# Mutating a minibinder against a Paenibacillus M67 family peptidase

Target, the M67 family peptidase: MHLQSKQQCVITPETRRLLVTHLYRVFPEEGCGALLGSRTEDGWIIDHFQPIRNTASNPQHKFTLDPTGWITSSFNPRLLGIFHTHPTSSPEPSAEDLLQLQLFGEMVPLYLIASRTTIDGEPDAQIGAYTVHRQPNGLFTLEPLTLA

Starting binder: DILKEMEDAYKELLKVKAENFTDELKEIFKKRLYALVKKYYENKDDMTEEEKDRFYIIANAYLARLKALIKANQ

Computed backbone of the complex, before any changes:
């Protein structure tokens, strides 16, 4: 059965530029941070990115949002989502990403992943966007969302 | 031990009913979480990876519960 979401996610151009910049700045480590913005009638507008230090012991393969940065961002009433990067793989959630989602799923509606790509010879990003859903068994899952 | 302190703080928060949650309690539990995280940073080099993972799990459970109480009282 195909379920087509009526909701859309918009990333402002300035915020998108910051996401791409962060991806390349921290490469080959996974970058991460909080996405802020507003809920709209048709979905969400992400208009700010707050980088959060990745404090994982193996940061090329895993991210751990620095607790102080994450807690501070989580109390921001404009919090919309979590962002992280895949330095060498596609912007689709891995099994590890889904396991870690269980920590954050109650707190955010959006989950975005960026991977490196090249557009017309220039460094850029491929961004996967997902909505967070709580299933009847209590586990959180991700559903693809159209970036507008 | 910082992990035990985090566990005890979470147990205390779980006892708070939404009907009794006030702005004063919000600030108390919020400040406690920040204080525990500060102690975590001061002690993490003496913790195993498993202990650090447990701290992170419990701290996020605490945060999620606190945010739920805040939402219920808006």
């Amino acid at each position: 059965m195909h379920l087509q979401s009526k909701q859309q996610c918009v990333i402002t151009p300035e915020t998108r530029r910051l996401l791409v910049t962060h991806l390349y700045r921290v490469f080959p480590e996974e970058g991460c941070g909080a996405l802020l913005g507003s809920r709209t009638e048709d979905g969400w507008i992400i208009d700010h990115f707050q980088p959060i230090r990745n404090t994982a012991s193996n940061p090329q393969h895993k991210f751990t949002l620095d607790p102080t940065g994450w807690i501070t961002s989580s109390f921001n009433p404009r919090l919309l989502g979590i962002f992280h990067t895949h330095p060498t793989s596609s912007p689709e959630p891995s099994a590890e990403d889904l396991l870690q989602l269980q920590l954050f799923g109650e707190m955010v509606p959006l989950y975005l992943i960026a991977s490196r790509t090249t557009i017309d010879g220039e460094p850029d990003a491929q961004i996967g966007a997902y909505t967070v859903h709580r299933q009847p068994n209590g586990l959180f899952t991700l559903e693809p969302l159209t970036l507008a | 031990d910082i992990l035990k302190e985090m566990e005890d703080a979470y147990k205390e928060l779980l006892k708070v009913k939404a009907e009794n949650f006030t702005d004063e309690l919000k600030e108390i539990f919020k400040k406690r979480l920040y204080a525990l995280v500060k102690k975590y940073y001061e002690n993490k080099d003496d913790m195993t990876e498993e202990e650090k993972d447990r701290f992170y799990i419990i701290a996020n459970a605490y945060l999620a519960r606190l945010k739920a109480l805040i939402k219920a009282n808006q």

None of these binders was made or assayed, so all structures and effects on binding are predictions.

## The contacts around target I71, F75 and P67

The first mutant combined L33W, Y34F, L63V and K67Q. Binder L33 and Y34 had rested on target I71, with Y34 also hydrogen-bonding to T72. Binder L63 had covered target W70, I71, S74, F75 and M107, and binder K67 had bonded to the target's S74 backbone. The set was predicted to be severely damaging. No reliable binding arrangement emerged, perhaps because neighbouring hydrophobic contacts were reshaped at once.

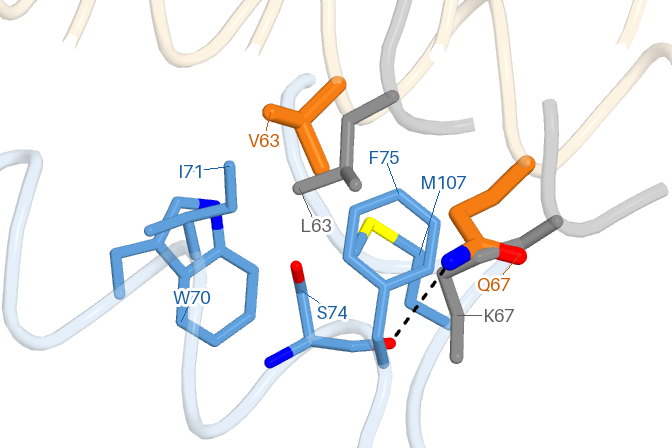
L63V and K67Q near target I71, S74 and F75, with old side chains gray, new ones orange and target residues blue. Here and below, any dashes link polar atoms that lie close in one sampled model; the discussion ignores those that don't recur across predictions.

Y41M and Y56K replaced two binder tyrosines that flanked target P67. Y41 had hydrogen-bonded to target D66 and the T68 backbone, while Y56 had bonded to the target's L65 backbone and lain against T64, L103 and F104. This mutant came out behind in the prediction. M41 kept only target P67, and K56 just grazed T64. A charged, flexible lysine was probably a poor cover for that largely hydrophobic patch.

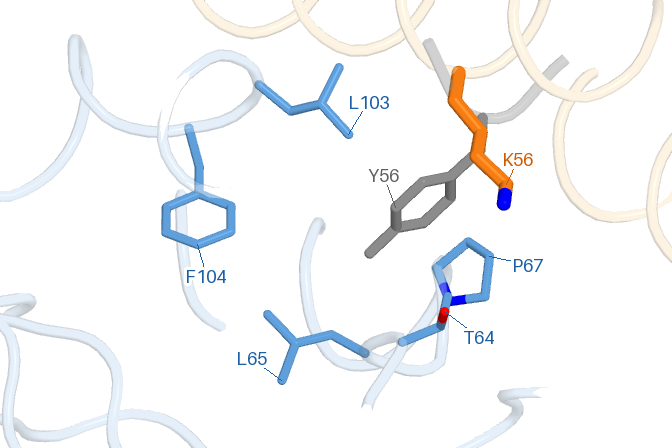
Y56K beside target T64, L65, P67, L103 and F104.

K30I, L33M, Y34A and K67D altered binder residues that had touched target F75, I71, T72 and S74. The prediction put this mutant far behind, with no dependable placement on the target. Removing the ring at 34 and reversing the charge at 67 were both plausible causes.

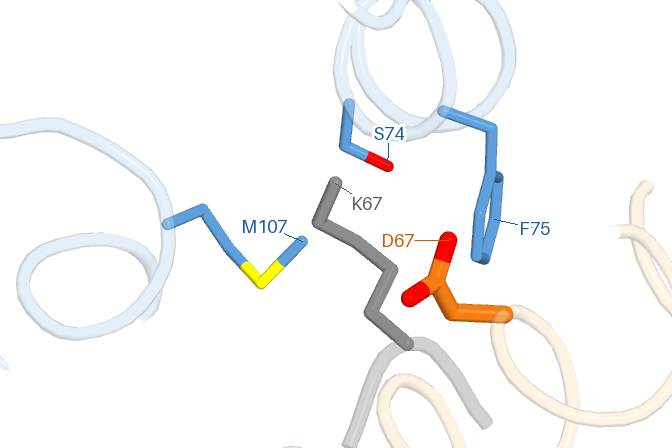
K67D near target S74, F75 and M107.

K30E, Y41Q, A64Y and K67Y changed the binder's contacts with target F75, the D66 to T68 stretch, M107 and S74. Heavy damage was predicted. The complex was too uncertain to interpret, though two new rings beside target M107 may have been too bulky.

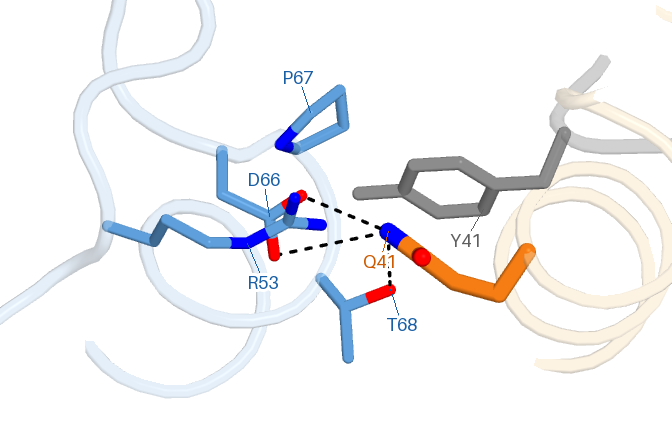
Y41Q near target R53, D66, P67 and T68.

Y56M and I57L came next, at two binder residues that had both leaned on target L103. The pair was predicted to be damaging. M56 retained only target P67 and L57 hardly reached L103, while binder A64 and K67 lost target M107. As with Y56K, losing the ring likely left the target's L103 and F104 poorly covered.

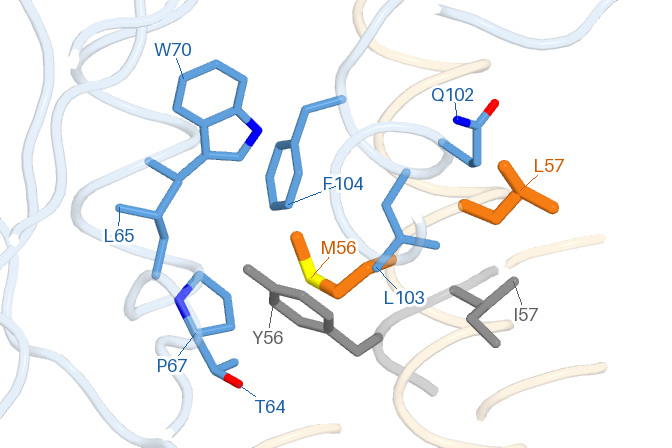
Y56M and I57L with target P67, Q102, L103 and F104.

Y34F and Y41N removed the tyrosine hydroxyl at binder 34, where the residue had bonded to target T72, and the ring at 41, which had lain on target P67. The mutant came out ahead in the prediction and became the template. F34 packed against target I71, T72 and F75, and N41 hydrogen-bonded to target T68. Nonpolar contact apparently sufficed at 34, and a small amide suited the polar edge at 41, although neither mutation was tried alone.

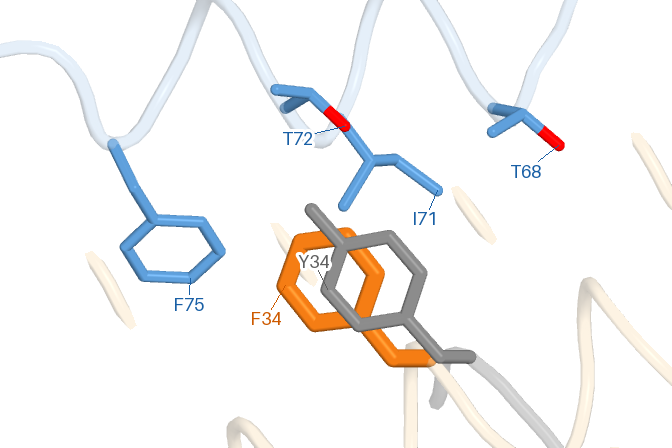
Y34F against target T68, I71, T72 and F75.

L33R and L63A replaced the binder leucines lying on target I71 and on W70, S74, F75 and M107, respectively. They were predicted to be very damaging, and the binder found no convincing position. Placing a charge against a hydrophobic surface while hollowing out its main cover would explain that.

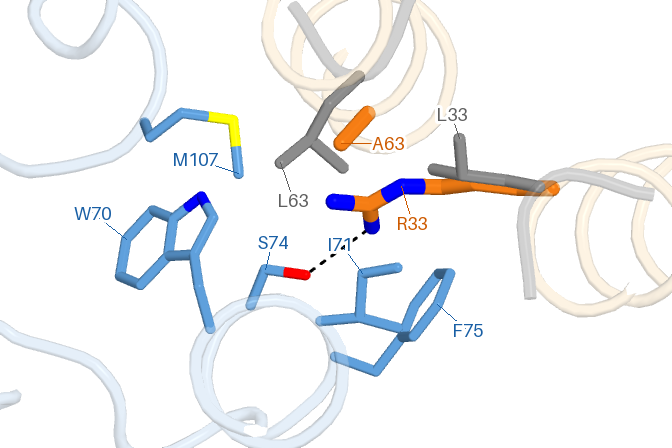
L63A and L33R near target W70, I71, F75 and M107.

## The rim at target M107, T55 and T68

A64L enlarged a binder residue that only brushed target E106 and M107. It was predicted to be tolerated, and the template stayed. L64 reached target E106, but binder I57 lost target L103, so the changes may have cancelled.

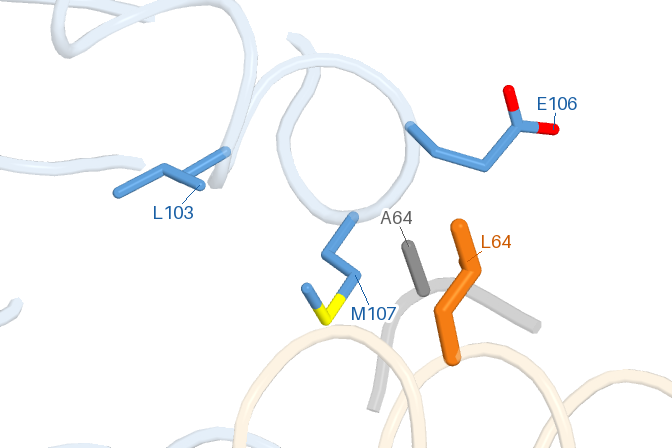
A64L beside target L103, E106 and M107.

K44F replaced a binder lysine that sat near the like-charged target R53. The prediction came out level, so the mutation was not kept. F44 rested on target T55 and the charge pairing disappeared, suggesting that the repulsion had cost little at this edge.

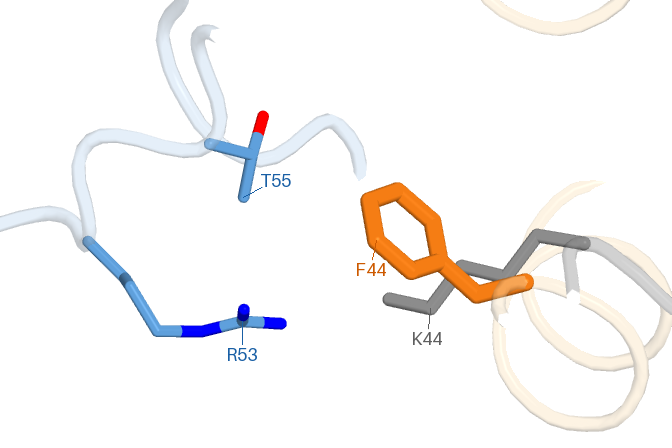
K44F near target R53 and T55.

V37A trimmed a binder side chain lying on target P67 and T68. This was predicted to be advantageous and was carried into the template. A37 still touched target P67, binder Y40 joined it there, and binder F34 gained target T68 while giving up F75. Binder N41 switched its hydrogen bond from target T68 to D66. The smaller residue probably let its neighbours settle more comfortably around the target helix.

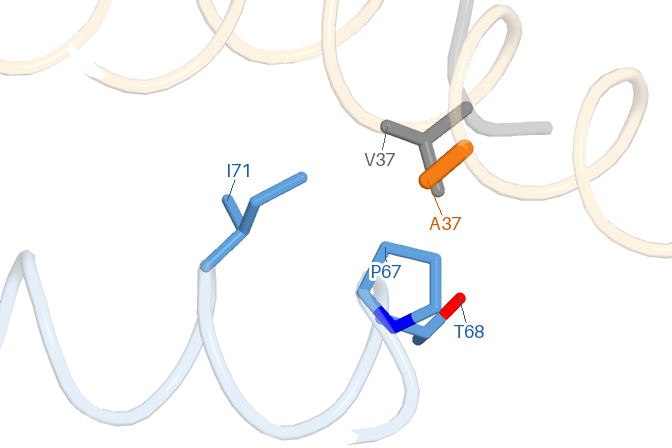
V37A facing target P67, T68 and I71.

A64N put an amide where the binder's alanine now had no consistent partner. The model rated it as tolerated, leaving the template unchanged. N64 only skimmed target L103, E106 and M107. With both leucine and asparagine accepted, the position seemed permissive.

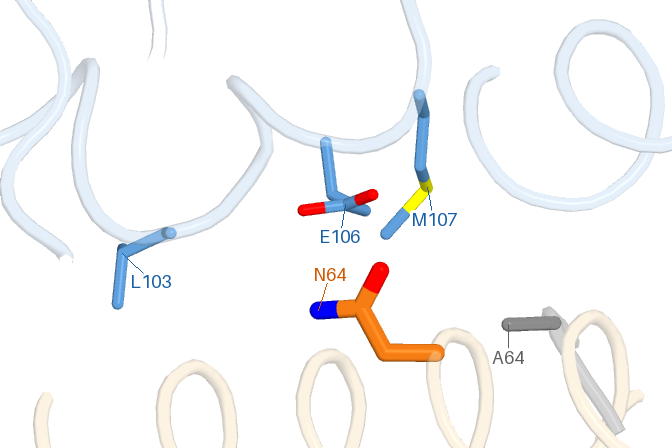
A64N beside target L103, E106 and M107.

## The patch at target W70 and L103, and its flanks

N60Y was then paired with A64N. Binder N60 had hydrogen-bonded to target W70 and the L103 backbone and touched M107, whereas binder A64 had been free. The pair came out far behind in the prediction. Y60 lay on target W70 and L103, and N64 took over the backbone bond. Since A64N alone had been neutral, the likelier problem was the new ring, which lost the W70 bond and sat one helical turn from the bulky binder Y56.

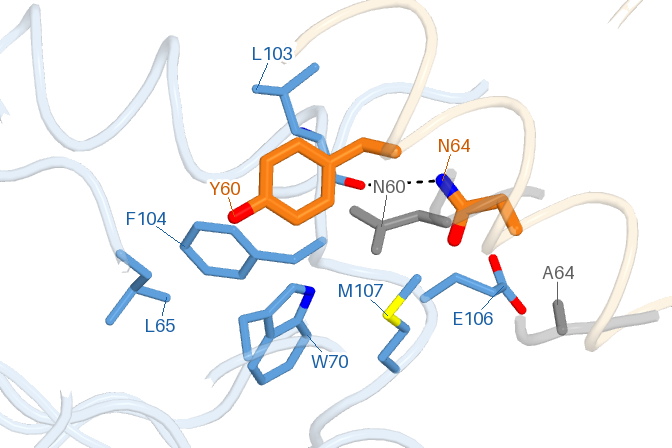
N60Y and A64N with target W70, L103, F104 and M107.

L33W and N41L changed the binder's contact with target I71 and its hydrogen bond to target D66. Severe damage was predicted, with no trustworthy complex. Leucine could not supply that bond, and tryptophan may not have fitted at 33.

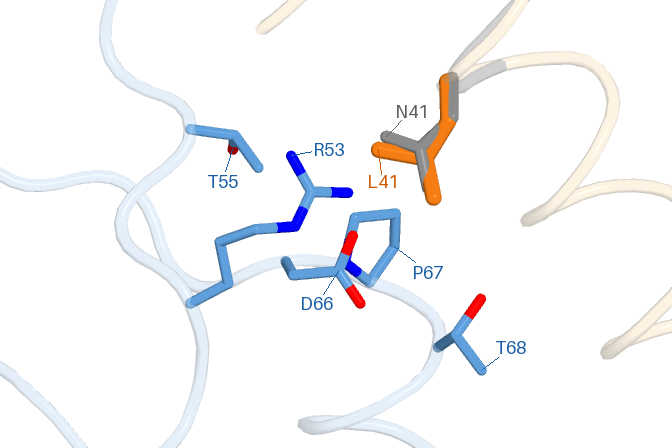
N41L, laid onto the earlier design's pose, near target D66, P67 and T68.

D53E and F55L involved lighter contacts: binder D53 had touched target L103, and binder F55 had scarcely reached target P67. In the prediction, this mutant fell far behind. Neither new residue held a target contact, and binder E49 lost its salt bridge to target K62. These changes hardly explained so large a drop.

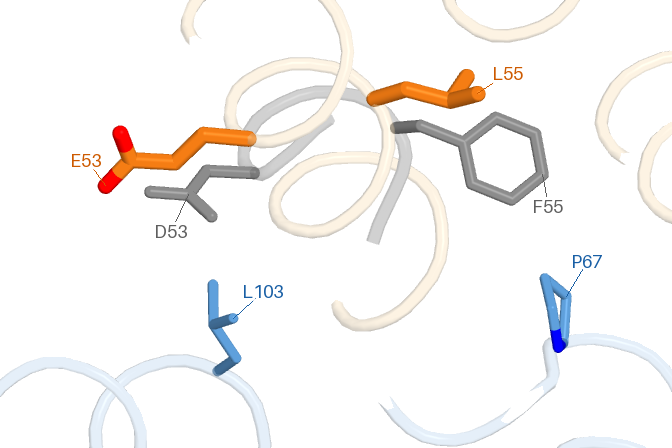
D53E and F55L near target P67 and L103.

Y40F, N41M, N60W and L63T were applied together. Binder Y40 and N41 had met target P67, with N41 also bonding to D66. Binder N60 had bonded to target W70 and L103, and binder L63 had covered target I71, S74, F75 and M107. The combination was predicted to be strongly damaging. F40 and M41 stayed on target P67 and W60 lay on W70 and L103, but the hydrogen bonds from 41 and 60 vanished. T63 kept only target F75 and M107. Lost bonds, a large ring near binder Y56 and thinner hydrophobic cover could all have contributed.

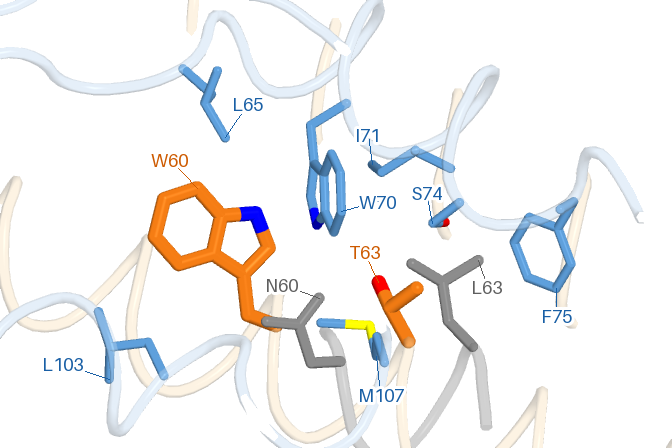
N60W and L63T with target W70, I71, F75, L103 and M107.

K30L and F55L changed the binder lysine resting on target F75 and the phenylalanine at the fringe of target P67. This mutant also ended far behind in the prediction. L30 kept target F75, while L55 touched nothing consistently. F55L had now appeared in two large setbacks, so its ring may have braced the binder's own helices, though it was never changed alone.

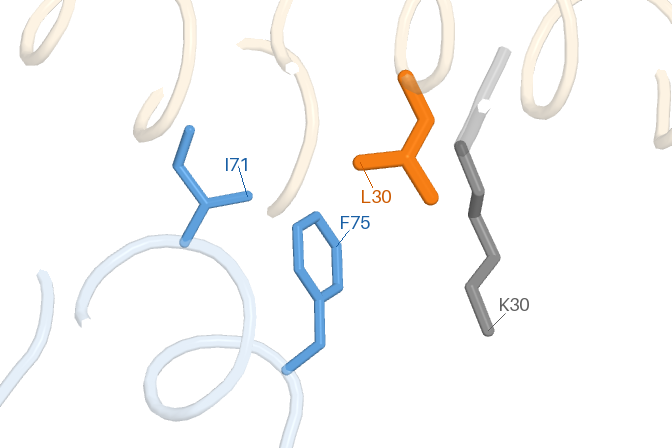
K30L near target I71 and F75.

F34Y and N60Y put tyrosines where binder F34 had covered target T68, I71 and T72 and binder N60 had bonded to target W70 and L103. The predicted damage was large. Y34 regained its bonds to target T72, and Y60 spread over target W70, L103, F104 and M107, but binder Y56 lost target F104. The rings at 56 and 60 may have competed for one patch.

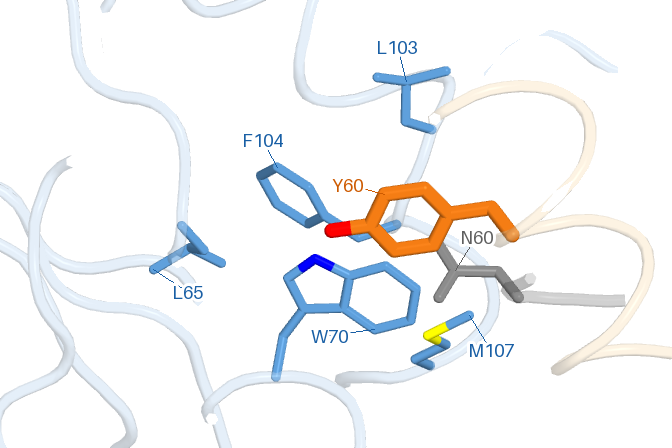
N60Y against target W70, L103, F104 and M107.

Y56L, A59M, N60Y and A64N reworked one face of the binder's third helix. Y56 had touched target T64, P67 and F104 and bonded to the L65 backbone, N60 had made its two hydrogen bonds, and A59 and A64 had lacked regular partners. The mutant came out ahead in the prediction and became the template. Y60 covered target W70, L103, F104 and M107, and N64 bonded to the target's L103 backbone. L56 only grazed target T64 and P67, while M59 packed on P67.

N60Y with A64N had fared badly before, so Y56L, A59M or both made the difference. Shrinking binder 56 probably gave Y60 room, while M59 filled in over the target's proline.

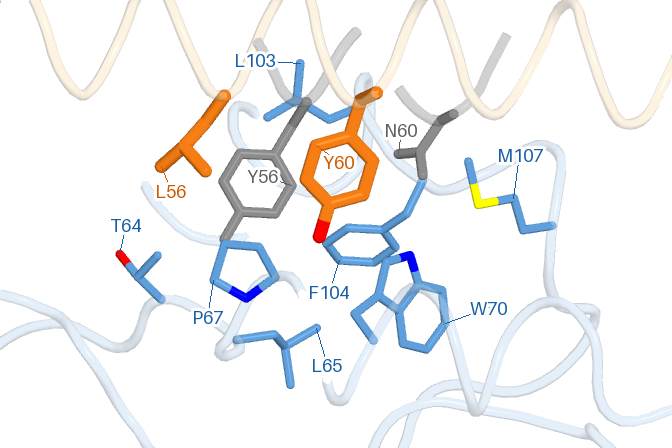
N60Y and Y56L with target T64, P67, W70, L103 and F104.

## The interface as a whole

The best design carried Y34F, V37A, Y41N, Y56L, A59M, N60Y and A64N. It came out far ahead of the starting binder in the prediction, with a confidently modelled interface.

Final binder: DILKEMEDAYKELLKVKAENFTDELKEIFKKRLFALAKKYNENKDDMTEEEKDRFLIIMYAYLNRLKALIKANQ

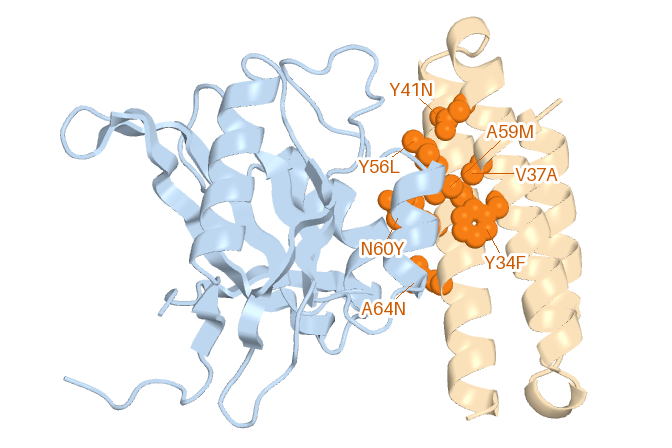
The final complex, with the target pale blue, the binder pale orange and side chains that differ from the start as orange spheres.

The predictions favored hydrophobic cover over target I71 and F75, supplied by binder L33, F34, L63, L66 and I70, with K30 alongside and K67 bonding to the target's S74 backbone. Every mutant that altered binder 33, 63 or 67 did much worse, though always with other mutations present. Around target P67, they favored a small residue at binder 37, flanked by Y40 and M59, with a short polar N41 reaching target D66.

For target L103 and F104, the predictions favored one aromatic ring, from binder 56 or 60. The best arrangement used Y60, extending onto target W70 and M107, with a smaller residue at 56 and N64 bonding to the target backbone. They disfavored combinations with rings at both 56 and 60, with a ring at neither, or with leucine replacing binder F55. Extra hydrophobic bulk at binder 44 or 64 brought no predicted gain.